User: A tryptophan on a loop, flanked by a serine and a lysine, stands out in my target, a DUF2513 domain-containing protein from Dialister invisus.
The target sequence is MKRDLDLLRNMLLKIEKLNSANTQITKESFSDLNSDIDLIYYHLQLLNDAGFIESSDISWKLSSNMLVKRLTFSGCEYLDLVRNQGIWENTKSKLIKIGGSASISIIKEVAESVVREGLKTFT
The starting design, a 69-residue minibinder, is QNNEKELLKEFRRKYKERFKEFEKEFKKFKKKIKDALPDTFKDPKQVKKSMKKFEKQFFQDFKKDLLSN

The predicted pose of the binder on its target:
């Protein structure tokens, strides 16, 4: 399965929204973002591996799943960098120029650069 | 005709074994969910509601697996 950076970002936004409502969050909570439940679960694993969410394994023999408890501090920081749609589109454009495949560390650096460029236009 | 009786016997045995396995897995799943619920779900009514939701999903997964095989 392939990483989808837009899906990762949109899932973090939804986790923030649902966590404010004290709602149980599982792979089924993201059906509006993508209908492929296996792809959703893969992206939950990516968010967990990145340290952006705290979760518990609720898998059983016939179904892999997790219960998302909250965004971590690192998850919140990342989301704040990429939350703005304009900043996010610029970040993706720069990542494509680098070859399209980037670590979370590189994505953060590029997003921070986009923010700095945006701040210059305010001055 | 004897082939039909033998096929029906095998079908019932296969389902009996799968239902036994299902009940073992369901017991394990309930414990796992109960342990995984956040402390914010300390209200017994909320815990009961949450458990019913997960049980429904568990049964749907099992039903889907039965129909696929």
């Amino acid at each position: 399965m392939k990483r989808d950076l837009d899906l990762l970002r949109n899932m973090l936004l939804k986790i923030e929204k649902l966590n404010s409502a004290n709602t149980q969050i599982t792979k089924e909570s993201f059906s509006d973002l993508n209908s492929d439940i296996d792809l959703i679960y893969y992206h939950l694993q990516l968010l967990n591996d990145a340290g952006f969410i705290e979760s518990s394994d609720i898998s059983w023999k016939l179904s892999s799943n997790m219960l998302v408890k909250r965004l971590t501090f690192s998850g919140c920081e990342y989301l704040d960098l990429v939350r703005n749609q304009g900043i996010w589109e610029n970040t993706k454009s720069k990542l494509i120029k680098i070859g399209g495949s980037a670590s979370i560390s590189i994505i953060k650096e590029v997003a921070e650069s986009v923010v700095r460029e945006g701040l210059k236009t305010f001055t | 005709q004897n082939n039909e009786k033998e096929l029906l016997k095998e079908f019932r045995r296969k389902y009996k074994e799968r239902f036994k396995e299902f009940e073992k897995e369901f017991k394990k799943f309930k414990k796992k969910i109960k342990d995984a619920l956040p402390d914010t779900f300390k209200d017994p009514k909320q815990v009961k509601k949450s458990m019913k939701k997960f049980e429904k999903q568990f049964f749907q997964d099992f039903k889907k697996d039965l129909l696929s095989n």

Reply: That is the target's Trp60. None of these binders has been made or assayed, so every structure and binding effect here is a prediction. Each mutant is compared with the working design, the best one so far.

User: Do Leu37Thr in the binder's first helix and Gln57His in its second strengthen or weaken the complex? What do the original residues touch?

Reply: The starting design has no reliable pose, so they have no assignable contacts. The pair is predicted to weaken the complex. The mutant has no settled pose either, and neither change can be singled out.

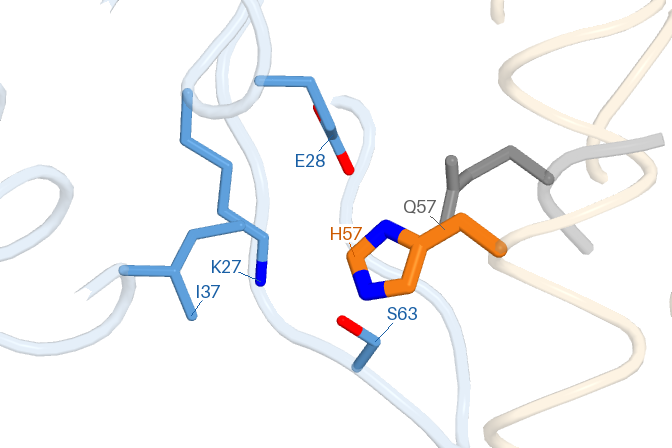
Gln57His near target Lys27, Glu28, Ile37 and Ser63, with the old side chain gray, the new one orange and target residues blue. Here and below, any dashes link polar atoms that lie close in one sampled model; the text follows the consensus of the predictions, so the two can differ.

User: Imagine Lys32Ser in the first helix with Phe58Val and Asp61Gln in the second, all without known partners. How would affinity compare?

Reply: Predicted affinity is lower. The placement stays uncertain, so contacts cannot say which change is responsible.

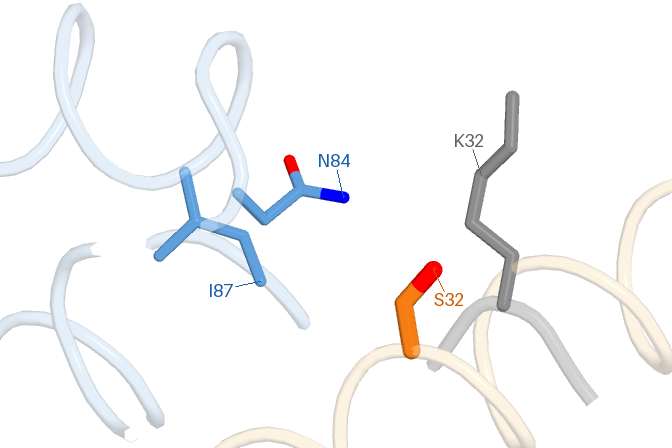
Lys32Ser near target Asn84 and Ile87, with the old binder laid onto the new pose.

User: What is your verdict on Phe26Gln, at a first-helix position with no established contact?

Reply: Unfavourable; predicted binding goes down, and no dependable pose appears. Replacing an aromatic ring with a polar amide might disturb the binder's own packing, but that is conjecture.

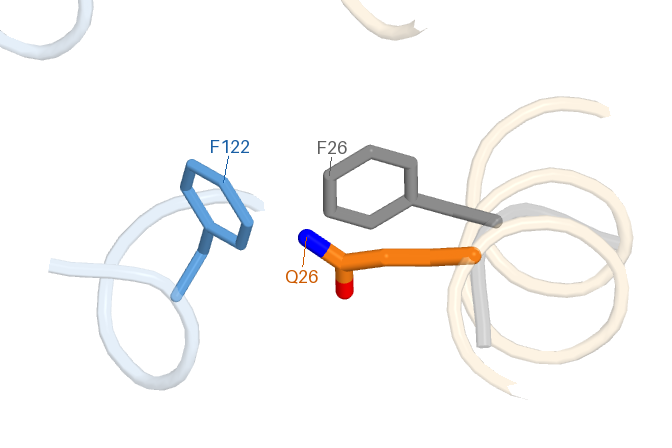
Phe26Gln near target Phe122, with the old binder laid onto the new pose.

User: Should Phe58Ile go into an affinity-maturation round on its own? That second-helix ring still has no defined partner.

Reply: No, it is predicted to undermine binding. The mutant remains poorly placed, though the result suggests that being hydrophobic is not enough here.

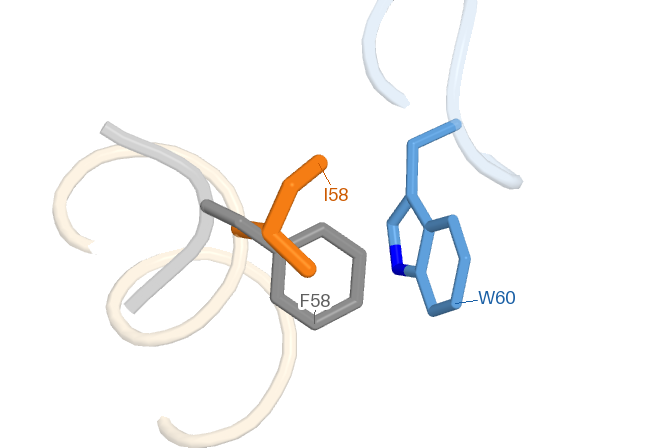
Phe58Ile near target Trp60.

User: Can I order Glu25Ile, at another first-helix position without assigned contacts, and not worry about losing binding?

Reply: No, binding is expected to drop. The change trades a negative charge for a branched hydrocarbon, but there is no trustworthy interface to explain the loss.

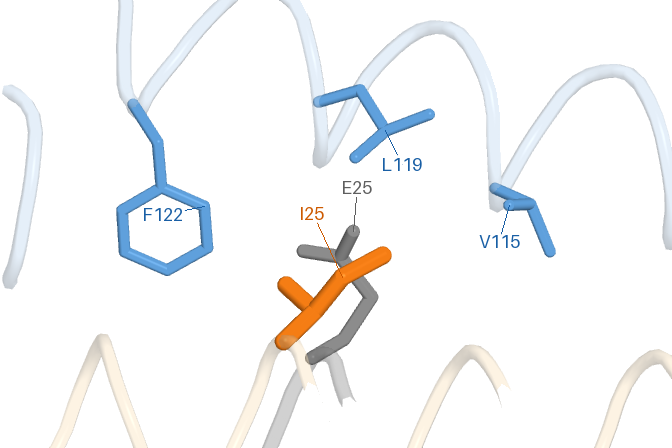
Glu25Ile near target Val115, Leu119 and Phe122, with the old binder laid onto the new pose.

User: Rank Lys53Tyr against the starting design, where this second-helix lysine has no identifiable partner. Which binds more strongly?

Reply: The mutant is predicted to be stronger and becomes the working design. The binder now takes a defined pose, with Tyr53 against the target's loop residue Gln24. A flat ring probably gives that amide side chain a firmer surface to rest on than a flexible lysine does.

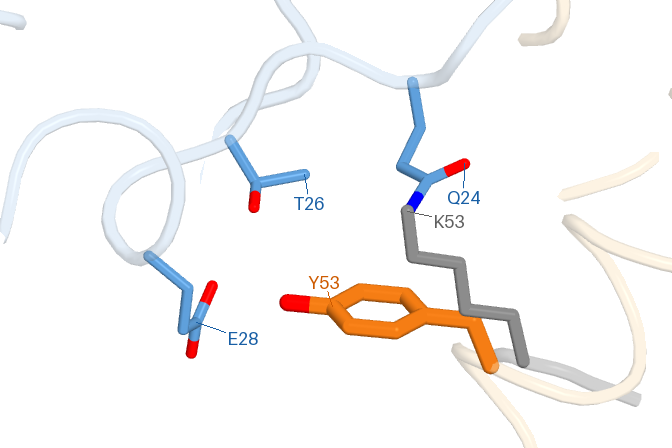
Lys53Tyr near target Gln24, Thr26 and Glu28.

User: Ser50, in the same helix, hydrogen-bonds to the target's Gln24. Does Ser50Ile strengthen or weaken the complex?

Reply: Neither, by prediction, so the working design keeps serine. Ile50 rests against the same glutamine, and the added packing may roughly repay the lost hydrogen bond.

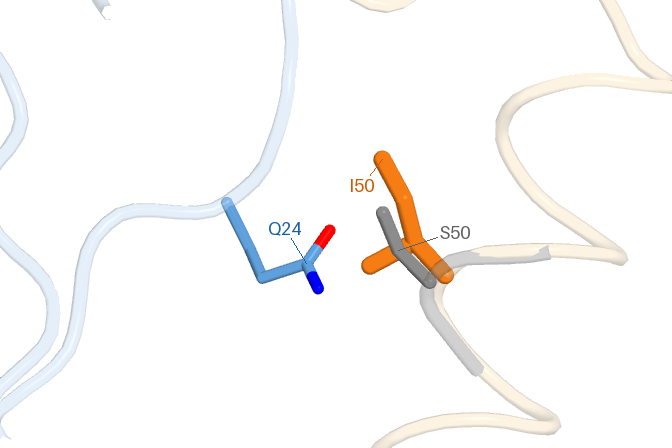
Ser50Ile near target Gln24.

User: Imagine Phe29Tyr, Ala36Val and Asp65Glu together. In the first helix, Phe29 lies against target Trp60, and Ala36 grazes target Ser56, Ile58, Leu67 and Lys69. In the second, Asp65 meets target Leu62. How would affinity compare?

Reply: Predicted affinity is lower, and the pose becomes unreliable. The extra hydroxyl may fit poorly beside the tryptophan, or the branched valine may strain the helix, but the three changes cannot be separated.

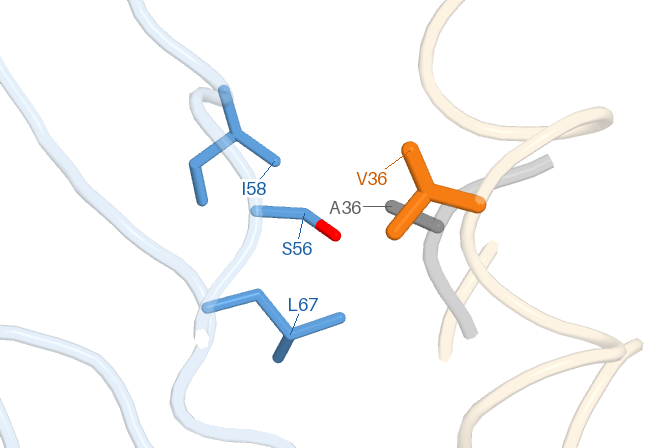
Ala36Val near target Ser56, Ile58 and Leu67.

User: Leu37, in the first helix, only brushes the target's Leu67. What verdict does Leu37Ala get?

Reply: Strongly unfavourable; predicted binding falls a long way and the defined pose disappears. So light a contact hardly explains that. The leucine may instead support the binder's fold, which would also fit the earlier loss in the mutant containing Leu37Thr.

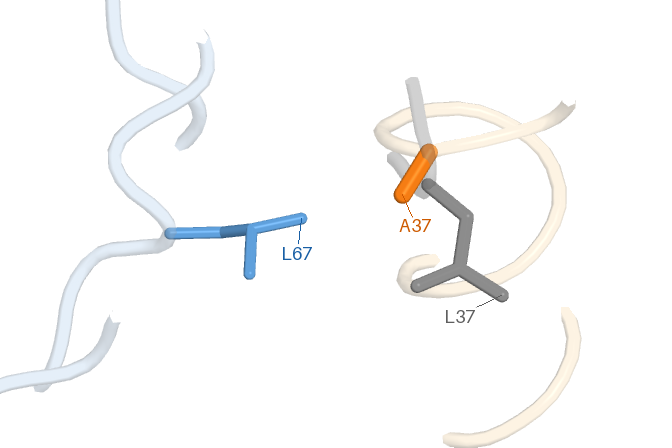
Leu37Ala near target Leu67.

User: The binder's second-helix Asp61 hydrogen-bonds to target Trp60 and Ser63 and also leans on the tryptophan. Should Asp61Glu go into the maturation round?

Reply: It is optional; predicted binding is about the same, and the working design keeps aspartate. Glu61 touches both residues without the hydrogen bonds, suggesting that those particular bonds are replaceable.

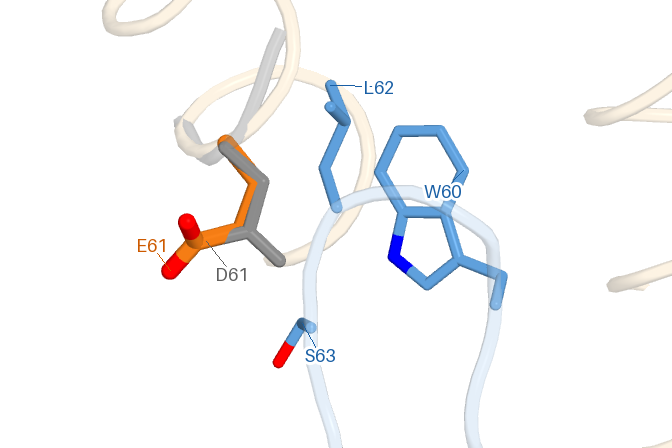
Asp61Glu near target Trp60, Leu62 and Ser63.

User: Can I safely order Gln46Ser with Asp65Tyr? Both are in the second helix, where Gln46 just reaches target Asn22 and Asp65 sits against target Leu62.

Reply: No, binding is expected to drop. Ser46 makes no lasting contact, while Tyr65 still meets the leucine. Serine may be too short to reach the target's loop, although neither change is isolated.

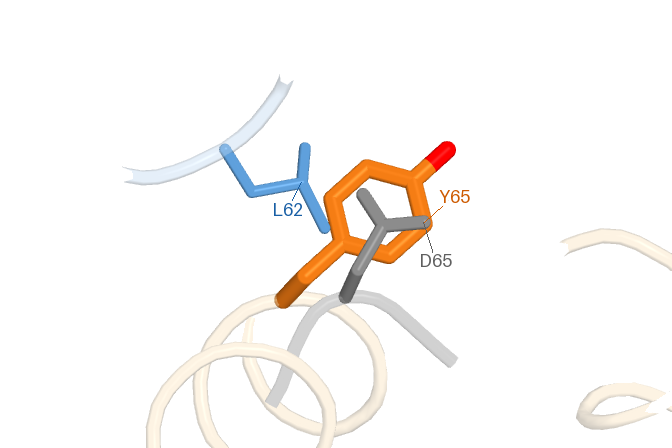
Asp65Tyr near target Leu62.

User: In the working design, first-helix Glu25 lies along the target's Trp60. Which binds more strongly, that design or Glu25Lys?

Reply: The working design, by a wide predicted margin. The mutant has no dependable pose. The tryptophan's neighbour in the target is Lys61, so reversing the charge plausibly turns attraction into repulsion.

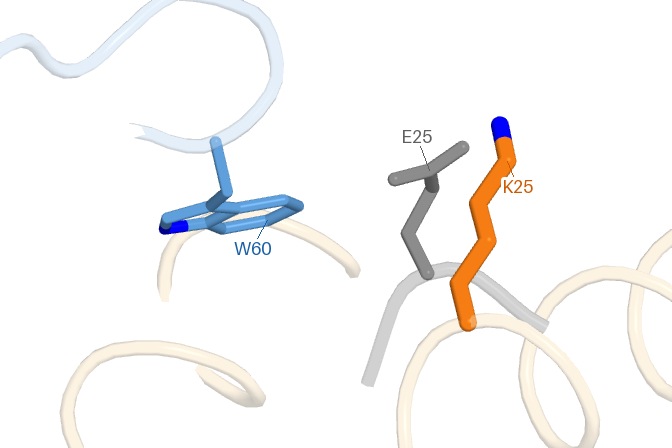
Glu25Lys near target Trp60.

User: On the second helix, Tyr53 rests on target Gln24 and Phe58 on target Trp60. Do Tyr53Ala and Phe58Glu together strengthen or weaken the complex?

Reply: They are predicted to weaken it greatly, leaving the binder without a clear placement. Losing two aromatic surfaces is the likely cause, though this mutant cannot divide the loss between them.

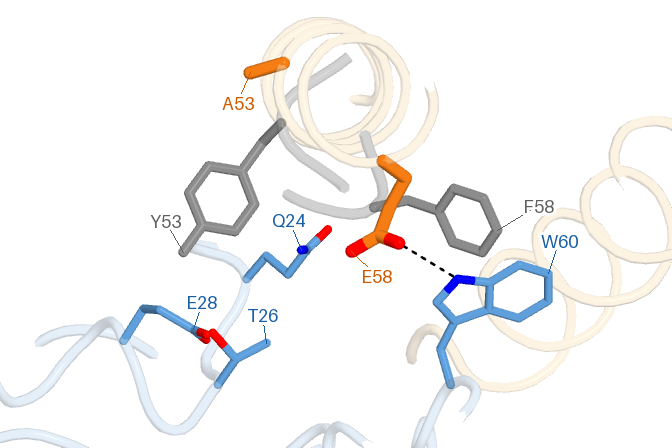
Phe58Glu and Tyr53Ala near target Gln24, Thr26, Glu28 and Trp60.

User: Imagine only Phe58Trp, enlarging the ring that meets the target's Trp60. How would affinity compare?

Reply: Predicted affinity is lower, even though the new indole still contacts that tryptophan. Since isoleucine also fared worse here, the position seems to suit phenylalanine's particular size and flat shape.

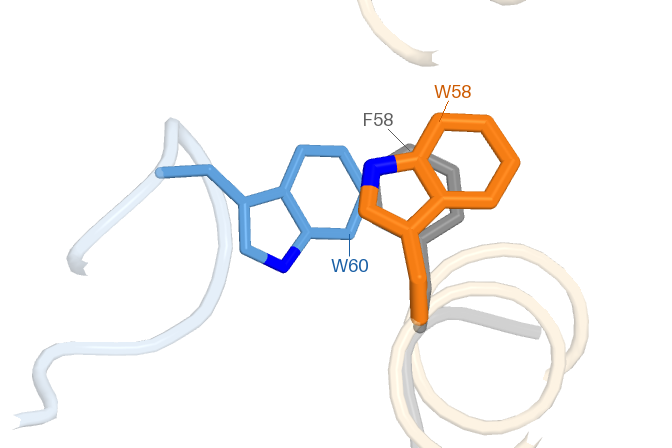
Phe58Trp near target Trp60.

User: What about a verdict on Ile33Val with Asp65Tyr? First-helix Ile33 presses on target Ile58, and second-helix Asp65 on target Leu62.

Reply: Favourable; predicted binding goes up, and both changes enter the working design. Each new residue keeps the same partner. An aromatic ring plausibly suits leucine better than a carboxylate does, and valine may fit more comfortably against the isoleucine. But Asp65Tyr was also in the losing mutant with Gln46Ser, so it cannot claim the credit alone.

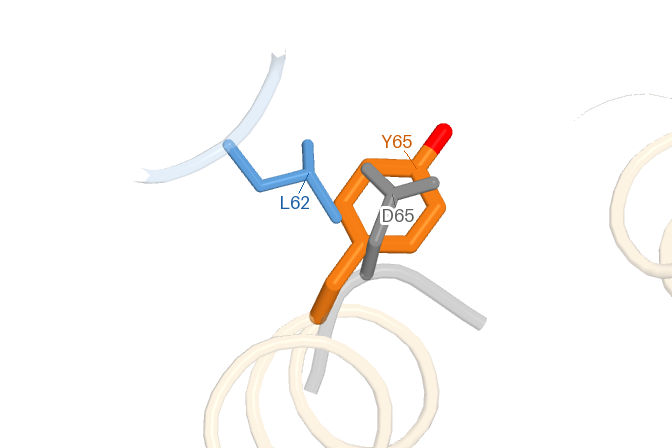
Asp65Tyr near target Leu62.

User: Should Glu25His go into the maturation round? The first-helix glutamate still lies against the target's Trp60.

Reply: No, it is predicted to undermine binding. His25 touches target Trp60 and Lys61, and the binder's Asp61 gains a hydrogen bond to that tryptophan, yet this does not compensate. Isoleucine, lysine and histidine all remove the negative charge, which suggests that it matters near the target's lysine.

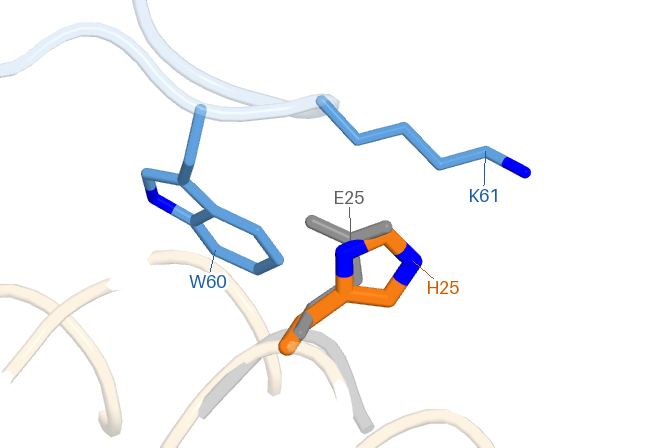
Glu25His near target Trp60 and Lys61.

User: Second-helix Tyr53 now rests on target Gln24 and hydrogen-bonds to target Thr26. Can I order the reversion Tyr53Lys without losing binding?

Reply: No, binding is expected to fall sharply, and the pose is no longer reliable. Even with Val33 and Tyr65 present, the binder seems to depend on this tyrosine, probably for its ring and perhaps for its hydroxyl.

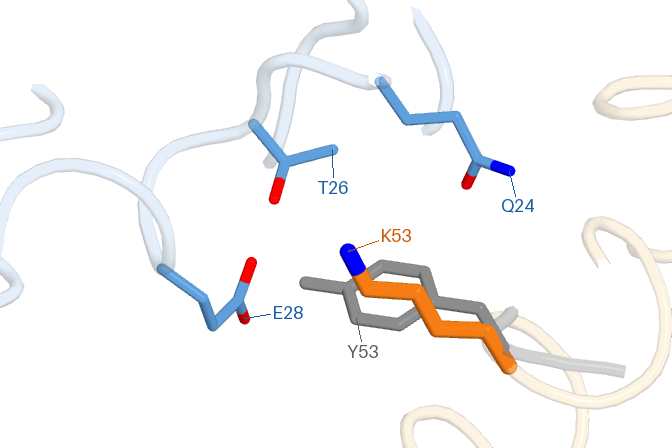
Tyr53Lys near target Gln24, Thr26 and Glu28.

User: Rank Lys24Glu, Ala36Leu and Ser50Ile together against the working design. In the first helix, Lys24 has no steady target contact, and Ala36 skims target Ser56, Ile58, Leu67 and Lys69. Second-helix Ser50 hydrogen-bonds to target Gln24.

Reply: The mutant is predicted to be stronger, and all three changes carry forward. Leu36 packs against target Ser56, Ile50 lightly touches target Thr23 and Gln24, and Glu24 has no lasting partner. Elsewhere, binder Phe22 gains contact with target Lys61, while binder Lys32 stops packing against target Asp57 and Ile58, and binder Pro38 leaves target Lys69.

Leucine may fill space that alanine leaves empty, and glutamate may help by making this lysine-rich binder less positive. Ser50Ile was neutral alone in an earlier design, but the credit here belongs to the group.

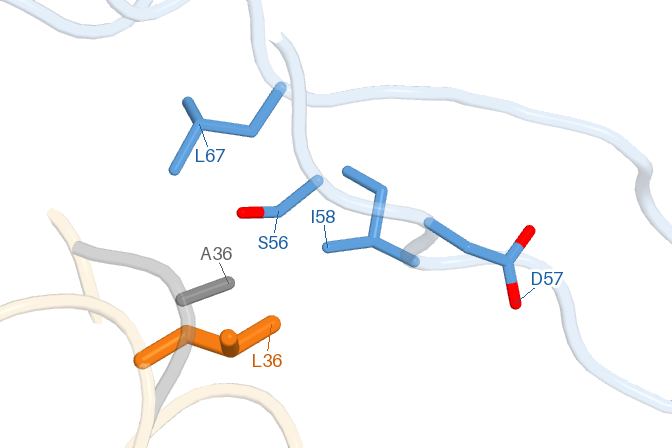
Ala36Leu near target Ser56, Asp57, Ile58 and Leu67.

User: Thr40, at the end of the first helix, makes only glancing contact with the target's Lys69. Does Thr40Tyr strengthen or weaken the complex?

Reply: It is predicted to strengthen it and joins the working design. Tyr40 lies across target strand residues Ser56, Leu67, Val68 and Lys69, hydrogen-bonding to the backbone of Ser56 and Leu67 and to the serine's side chain. Binder Phe29 also gains contact with target Ile58, and binder Phe54 with target Leu67. Tyrosine probably suits this spot because its ring covers the strands while its hydroxyl reaches polar groups that threonine cannot.

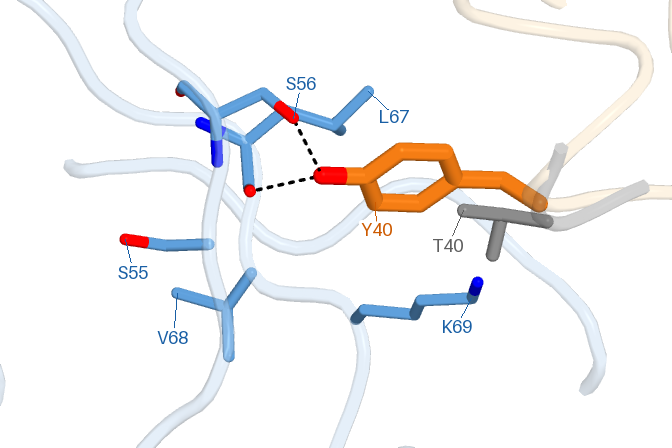
Thr40Tyr near target Ser55, Ser56, Leu67, Val68 and Lys69.

User: Which design is best overall?

Reply: That one, carrying Lys24Glu, Ile33Val, Ala36Leu, Thr40Tyr, Ser50Ile, Lys53Tyr and Asp65Tyr. Its predicted binding is far better than the start's, and its interface is modelled with confidence.
Its sequence is QNNEKELLKEFRRKYKERFKEFEEEFKKFKKKVKDLLPDYFKDPKQVKKIMKYFEKQFFQDFKKYLLSN

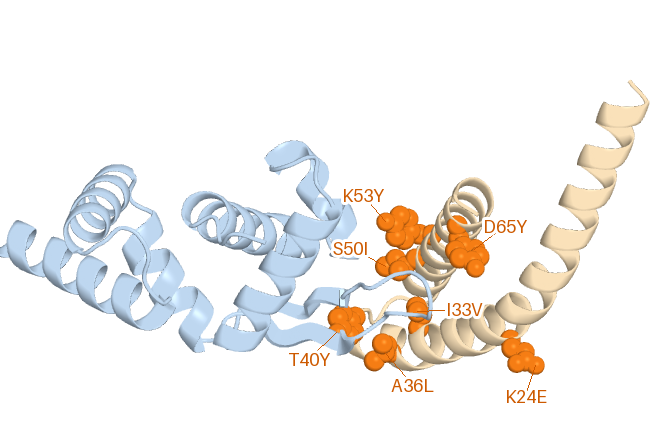
The whole final complex, with the target pale blue, the binder pale orange and side chains that differ from the start as orange spheres.

User: So what does this target want from a binder?

Reply: The predictions favor aromatic side chains at three places. Binder Tyr53 rests on target Gln24, binder Tyr40 combines packing and hydrogen bonds on the strands around target Ser56 and Leu67, and binder Phe29 and Phe58 meet target Trp60. The two tyrosines have the clearest support, since each improves predicted binding as a single change.

Nonpolar contacts fill out the modelled interface, although their individual contributions are not established. Binder Val33 and Phe54 meet target Ile58, Leu36 meets target Ser56, Phe22 and Tyr65 meet target Leu62, and Phe41 and Ile50 meet target Thr23.

Around these, the predictions favor complementary polar groups. Binder Glu25 lies beside target Trp60 and Lys61, binder Glu21 forms a salt bridge with that lysine, and binder Lys32 forms one with target Asp57. Binder Gln46 hydrogen-bonds to the backbone of target Asn22, and binder Asp61 to target Ser63. In the designs where they were tried, binder position 61 accepts either acid and position 50 either serine or isoleucine.

The predictions argue against removing Tyr53, giving up the negative charge of Glu25, replacing Phe58 with either a branched side chain or a larger ring, and shrinking Leu37, however little of the target it appears to touch.